# A helical minibinder against a bacterial thioredoxin domain

We start with an 82-residue helical minibinder set against a bacterial thioredoxin domain-containing protein.

Target: MAVIVTNDQTFKQLISENEKVVVKYYADWCGACKMFAPKYRRVSDEEQYKDIVFLDVNAEENPDARHAAGVDNLPFLAIFKNGQLIEGSASGKEEYLRKLLEKLQQA

Starting design: DKFLNSIKKELKRFLESLIKKQGLESMKEFIEELKKVSSIKEILKLIKKIIKELKNSPNADSDDVKFKISFAKNLYKELKKQ

Here is the predicted structure of the unmutated complex.
Amino acid sequence: MAVIVTNDQTFKQLISENEKVVVKYYADWCGACKMFAPKYRRVSDEEQYKDIVFLDVNAEENPDARHAAGVDNLPFLAIFKNGQLIEGSASGKEEYLRKLLEKLQQA
Amino acid sequence: DKFLNSIKKELKRFLESLIKKQGLESMKEFIEELKKVSSIKEILKLIKKIIKELKNSPNADSDDVKFKISFAKNLYKELKKQ
């Protein structure tokens, strides 16, 4: 499943309509975000995560989506299950992304 | 130094966003100061000046400026660990 770019107009619907959602927050001026983006995309294509919706949100342009996870630094990762925020933290590490995805797949 | 140059590039883009999105023309002088920076120590000093200017700006209480202050503070903390 490809990474879905979303915004404040569609963010709430995407997290409420999908059981398992991960969100990456970025900004165009964020260097660590640029370095992390290809890792996020590569992980999103892995078969083991085909049931997870991967979202990408520009935190500068989308304050409502930013506030939904309490984003205070970038890059930021958050997981939502059945519309509820489960966990989020500022990190550009693939290891943390995989930890969040494994947590999201637990019952 | 690749790391220093990447930080300078990031800060330049950050300052340009403040000018374009928040109308903070005073950030232009920080872009000029950034050109002269040759060390992480000087970057840390410049970040502190940027944060001070943001806190004293007329739109300091806006959501967008608060978010950018938070990012700048976290960048300072991360670089100081280096």
């Amino acid at each position: 499943m490809a990474v879905i770019v979303t915004n404040d107009q569609t963010f709430k619907q995407l997290i409420s309509e999908n059981e398992k959602v991960v969100v990456k927050y970025y900004a165009d001026w964020c260097g660590a975000c640029k370095m992390f983006a290809p890792k996020y995309r590569r992980v999103s294509d892995e078969e083991q995560y085909k049931d997870i919706v991967f979202l990408d949100v520009n935190a500068e342009e989308n304050p409502d989506a930013r506030h939904a996870a309490g984003v205070d630094n970038l890059p930021f990762l958050a997981i939502f299950k059945n519309g509820q925020l489960i966990e989020g933290s500022a990190s550009g590490k693939e290891e943390y992304l995989r930890k969040l995805l494994e947590k999201l797949q637990q019952a | 130094d690749k790391f220093l140059n990447s930080i300078k590039k990031e800060l330049k883009r950050f300052l340009e966003s403040l000018i374009k999105k928040q109308g903070l023309e005073s950030m232009k002088e920080f872009i000029e100061e950034l050109k002269k920076v040759s060390s992480i120590k000087e970057i840390l000093k410049l970040i502190k000046k940027i944060i001070k200017e943001l806190k004293n700006s007329p739109n300091a209480d806006s959501d967008d400026v608060k978010f950018k202050i938070s990012f700048a503070k976290n960048l300072y903390k991360e670089l100081k660990k280096q």

The binder presents its first and fourth helices to a surface made mostly of loops. From helix 1, Arg13 and Phe14 rest against the target's Trp29, while Glu10, Ser17 and Lys21 make polar contacts with its Gly31, Glu60 and Glu61, respectively. From helix 4, Phe67, Lys68 and Phe71 also meet Trp29, Asp63 and Asp64 pair with the target's Arg66, and Ser70 and Asn74 hydrogen-bond to the backbone of its Asp72.

Every structure here, and every gain, loss or tie in binding, is a computational estimate rather than a measurement. Each variant is built from the running best and compared with it. Mutations always refer to the binder.

## The ends of the helix 4 contact surface

D63Y/N74T is predicted to impair binding. Tyr63 lies against the target's Arg66 and His67 and bonds to its Val71 backbone, but gives up aspartate's salt bridge to Arg66 and hydrogen bond to His67. Thr74 trades the Asp72 backbone bond for one to the target's Asn73. The lost charge pair may matter, though the binder's Phe67 also loses some packing.

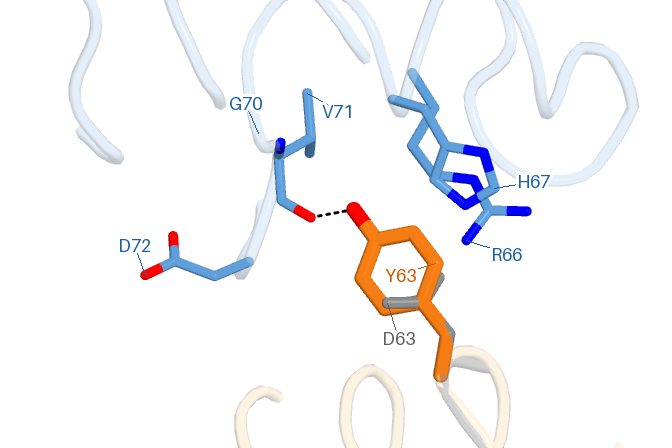
D63Y near target Arg66, His67 and Val71, with the old binder laid onto the new pose (old side chain gray, new orange, target residues blue). Dashes in these pictures mark polar contacts in a single prediction; the discussion ignores those that don't recur across predictions.

## Helix 1 and the surroundings of Trp29

With R13K/E29K, computed binding goes up. Lys13, like the arginine, leans on the target's Trp29 and sits near its similarly charged Lys34. The binder's residue 29, on helix 2, has no persistent contact before or after. Asp63 gains packing against the target's His67, but the contacts offer little explanation. Both mutations enter the running best.

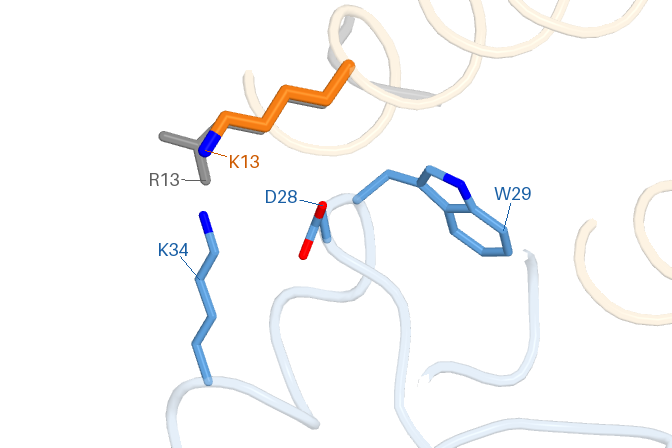
R13K beside target Asp28, Trp29 and Lys34.

K13M/K21E is predicted to bind much worse. Met13 contacts the target's Asp28 and Trp29 and removes the positive charge near Lys34. Glu21, however, loses the salt bridge to the target's Glu61 and only grazes Glu60. Bringing an acid toward two glutamates is a plausible cause.

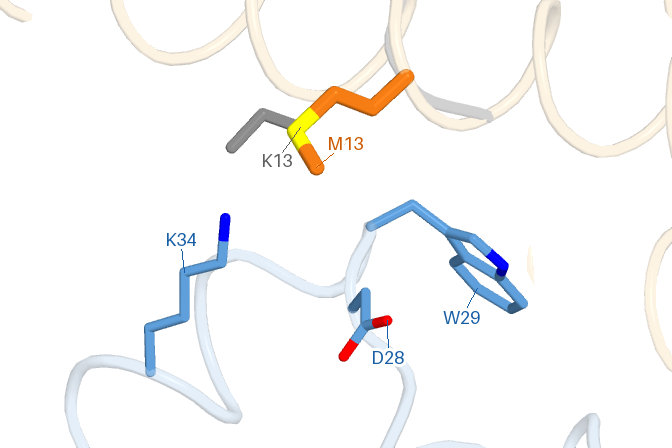
K13M with target Asp28, Trp29 and Lys34.

Computed binding falls with D64Y/F67M. Tyr64 forfeits the salt bridge to the target's Arg66. Phe67 had nestled among the target's Trp29, Ala59, Arg66, Val71 and Leu74, whereas methionine reaches only Glu60 and Arg66. A flexible chain may fill this largely hydrophobic site less well than a ring.

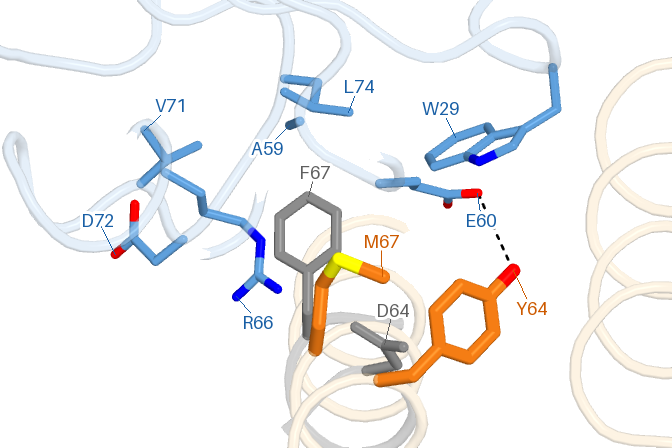
F67M and D64Y amid target Trp29, Glu60, Arg66, Val71 and Leu74.

E10S/K68R is also expected to bind worse. Glu10 only skims the target in the running best, and serine makes hydrogen bonds to the Trp29 and Gly31 backbone. Arg68 keeps lysine's Trp29 contact and Glu60 salt bridge, but loses its packing against Glu60. Extra hydrogen bonds do not guarantee a better prediction.

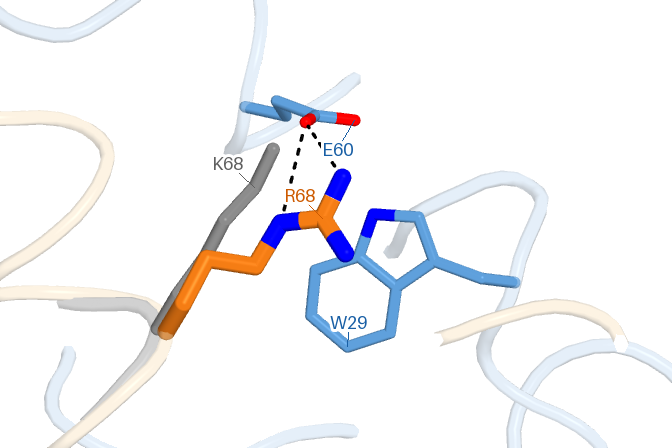
K68R next to target Trp29 and Glu60.

E10M/K13R lowers computed binding. Met10, like glutamate, hardly meets the target. Arg13 adds a hydrogen bond to the target's Asp28 backbone while staying against Trp29 and near Lys34. These contacts do not explain the decline.

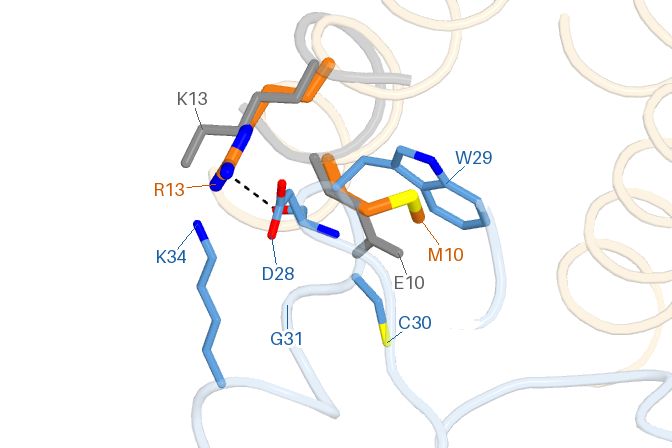
K13R and E10M along target Asp28, Trp29, Gly31 and Lys34.

## Glu60 and the aromatic center

S17T/D64N is predicted to weaken binding. Thr17 rests on the target's Trp29 instead of hydrogen-bonding to Glu60. Neutral Asn64 exchanges the Arg66 salt bridge for a bond to the Glu60 backbone. Both mutations keep roughly the original size yet change partners, and either could be responsible.

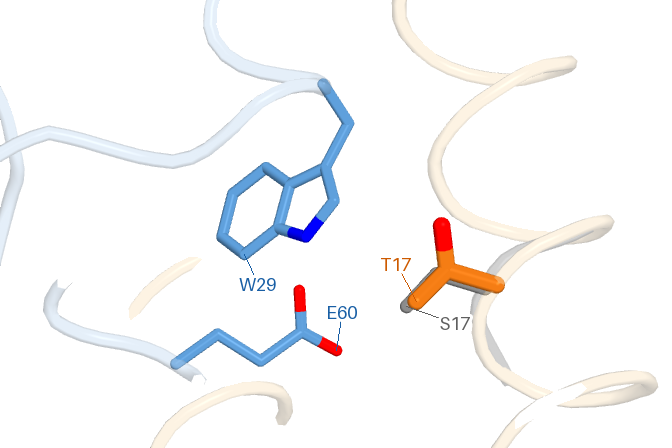
S17T with target Trp29 and Glu60.

For K13R/F71M, computed binding drops sharply. Arg13 has the same neighbors as lysine. Met71 retains the target's Trp29 and Leu74 and adds Asn73, but the binder's Phe67 loses touch with Trp29. The ring at 71 may help organize the aromatic cluster, although this variant cannot separate the mutations.

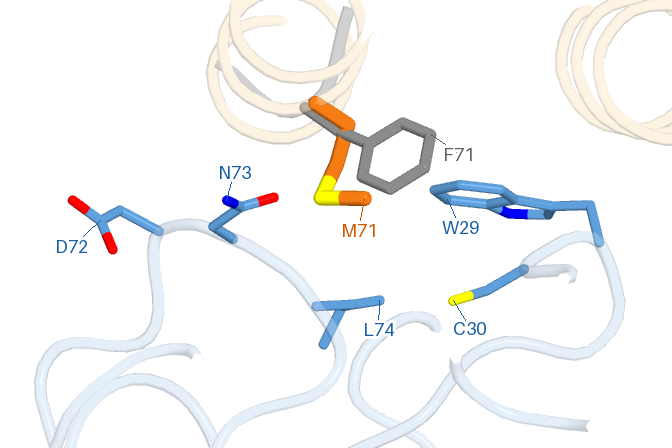
F71M among target Trp29, Asn73 and Leu74.

S17A/K68V is predicted to bind far worse. The variant cannot be placed reliably on the target, so its contacts are unknown. Alanine and valine cannot supply the hydrogen bond and salt bridge that Ser17 and Lys68 made with the target's Glu60, possibly leaving that carboxylate poorly partnered.

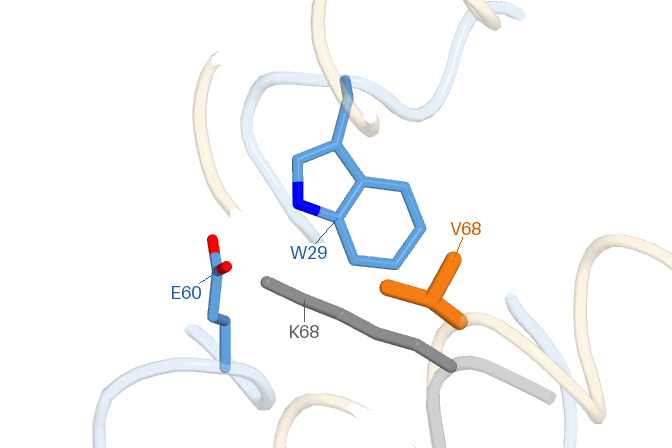
K68V near target Trp29 and Glu60, with the variant laid onto the earlier design's pose.

E10Q/F71Y is predicted to improve binding. Uncharged Gln10 settles against the target's Gly31. Tyr71 preserves the ring's contacts with Trp29 and Leu74 and extends to Cys30. The binder's Ser70 gains hydrogen bonds to the target's Asn73, and Lys13 is no longer close to Lys34. A snugger fit may explain the gain, but neither mutation can be credited alone. This pair is carried into the running best.

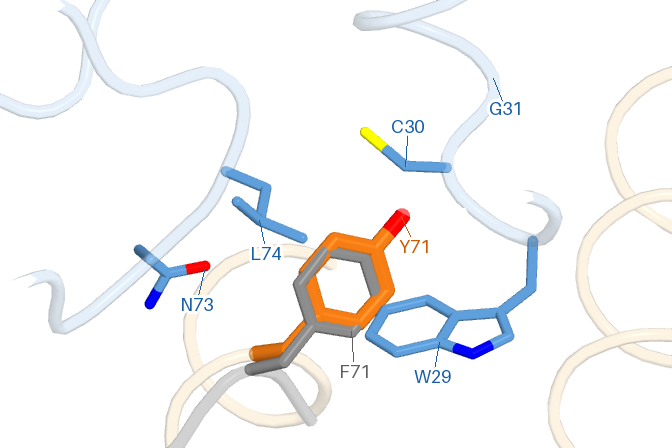
F71Y beside target Trp29, Cys30 and Leu74.

F14H/F67V sends computed binding steeply down, with no dependable pose. Both phenylalanines had touched the target's Trp29. Histidine is more polar and valine much smaller, so the pair probably erodes the hydrophobic center.

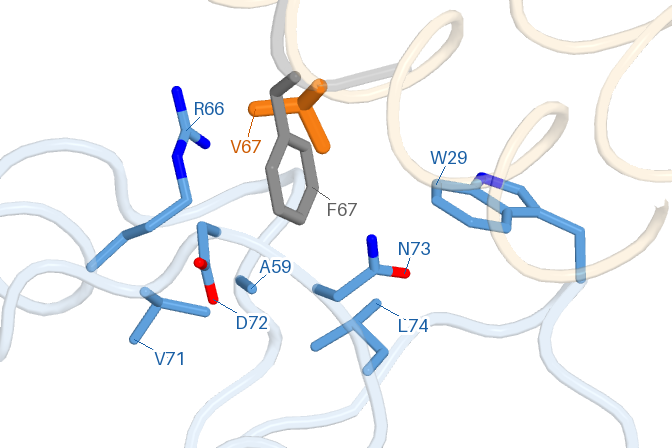
F67V near target Trp29, Arg66, Val71 and Leu74, with the variant laid onto the earlier design's pose.

## The acidic patch and its neighbors

S17A/K21L is expected to impair binding severely. Ala17 merely brushes the target's Trp29 and Glu60, and Leu21 finds no lasting partner. The hydrogen bond to Glu60 and salt bridge to Glu61 are both gone, suggesting that these acids need polar partners. The binder's Tyr71 also slips off the target's Cys30.

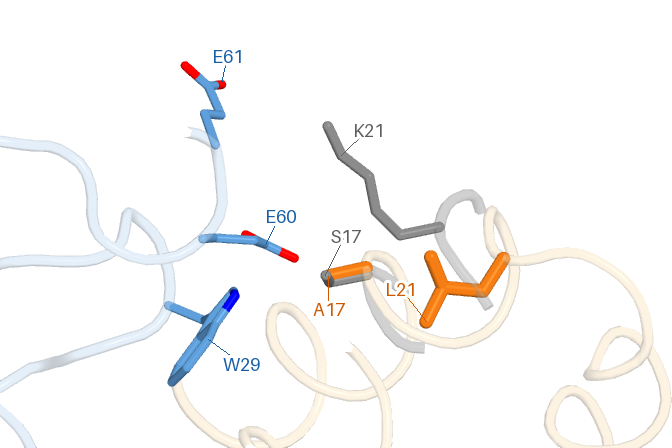
S17A and K21L facing target Trp29, Glu60 and Glu61.

K21Y/K68F brings a large fall in computed binding. Tyr21 lies against the target's Glu60 and Glu61, hydrogen-bonding to the latter, and Phe68 keeps the packing against Trp29 and Glu60. Yet both lysine salt bridges vanish, as do the polar contacts from the binder's Asp63 to Arg66 and His67. Aromatic packing seems a poor substitute for charge here.

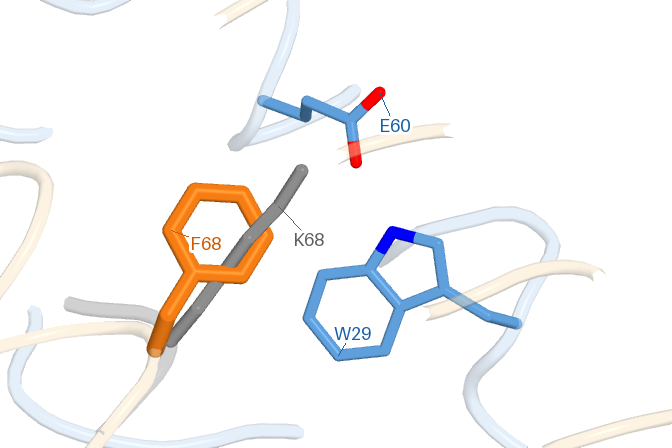
K68F against target Trp29 and Glu60.

F14L/F67Y is predicted to bind much worse, and its placement is too uncertain to read contacts. Leucine removes a ring from beside the target's Trp29, while tyrosine adds a hydroxyl to the closely surrounded position 67. Either might disturb the fit, so the tyrosine accepted at 71 need not suit 67.

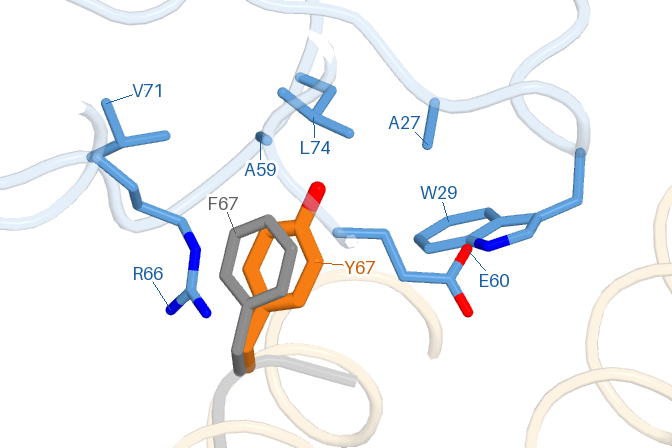
F67Y with target Trp29, Ala59, Arg66, Val71 and Leu74.

With S17D/K68E, computed binding declines steeply, again without a trustworthy pose. Both original side chains engaged the target's Glu60, and both replacements are negatively charged. Repulsion is the likely explanation.

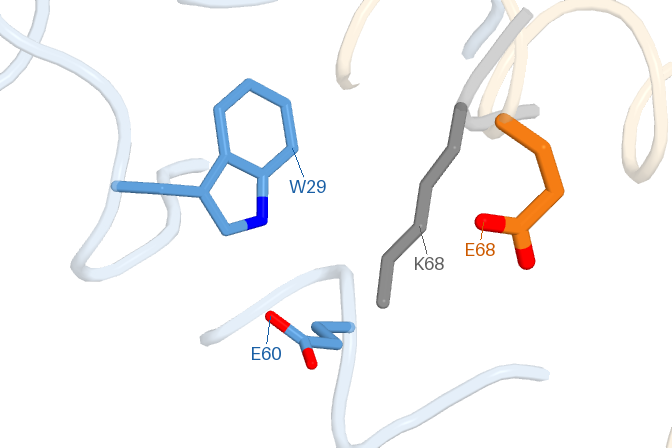
K68E near target Trp29 and Glu60.

## The rim at Gly31 and Asn73

Q10H/N74S leaves computed binding about the same. His10 spreads across the target's Trp29, Cys30 and Gly31, where glutamine touched just Gly31. Ser74 keeps the packing against the target's Asn73 and adds a hydrogen bond, while the binder's Ser70 loses its bonds to that residue. Gains and losses may cancel, and the running best stands.

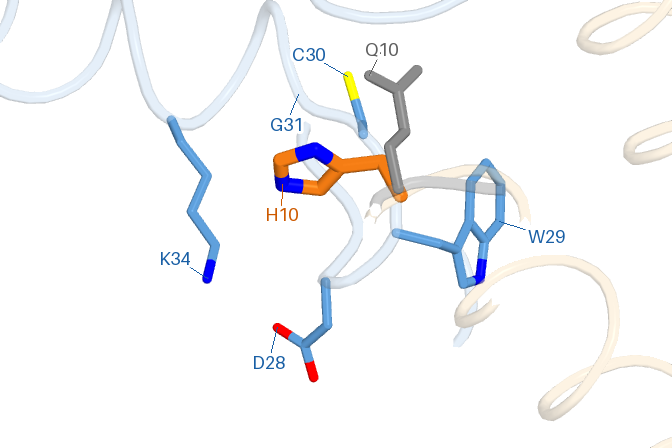
Q10H alongside target Trp29, Cys30 and Gly31.

## The whole interface

The best design overall carries E10Q/R13K/E29K/F71Y. It is predicted to bind better than the start, and its interface is modelled with confidence.

Final design: DKFLNSIKKQLKKFLESLIKKQGLESMKKFIEELKKVSSIKEILKLIKKIIKELKNSPNADSDDVKFKISYAKNLYKELKKQ

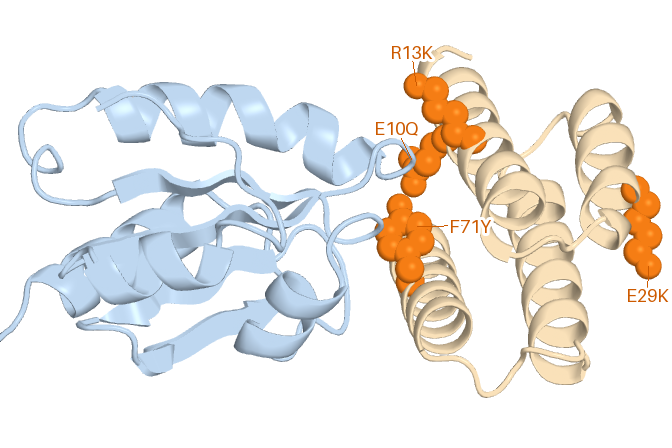
The final complex, with the target pale blue, the binder pale orange and side chains that differ from the start as orange spheres.

The predictions favor an aromatic cluster around the target's Trp29 and Leu74: phenylalanine at binder positions 14 and 67, and tyrosine or phenylalanine at 71. Around it, they favor complementary polar groups, with Ser17, Lys21 and Lys68 facing the target's Glu60 and Glu61, and Asp63 and Asp64 facing its Arg66.

At the rim, the best-predicted design has Lys13 against Trp29 and Ser70 bonded to the target's Asp72 and Asn73. Glutamine at 10 and asparagine at 74 can jointly give way to histidine and serine with little computed change.

Because mutations came in pairs, these preferences are inferences. They argue against placing acids or hydrophobic substitutes opposite Glu60 and Glu61, removing the negative charges beside Arg66, or replacing the central rings with aliphatic side chains.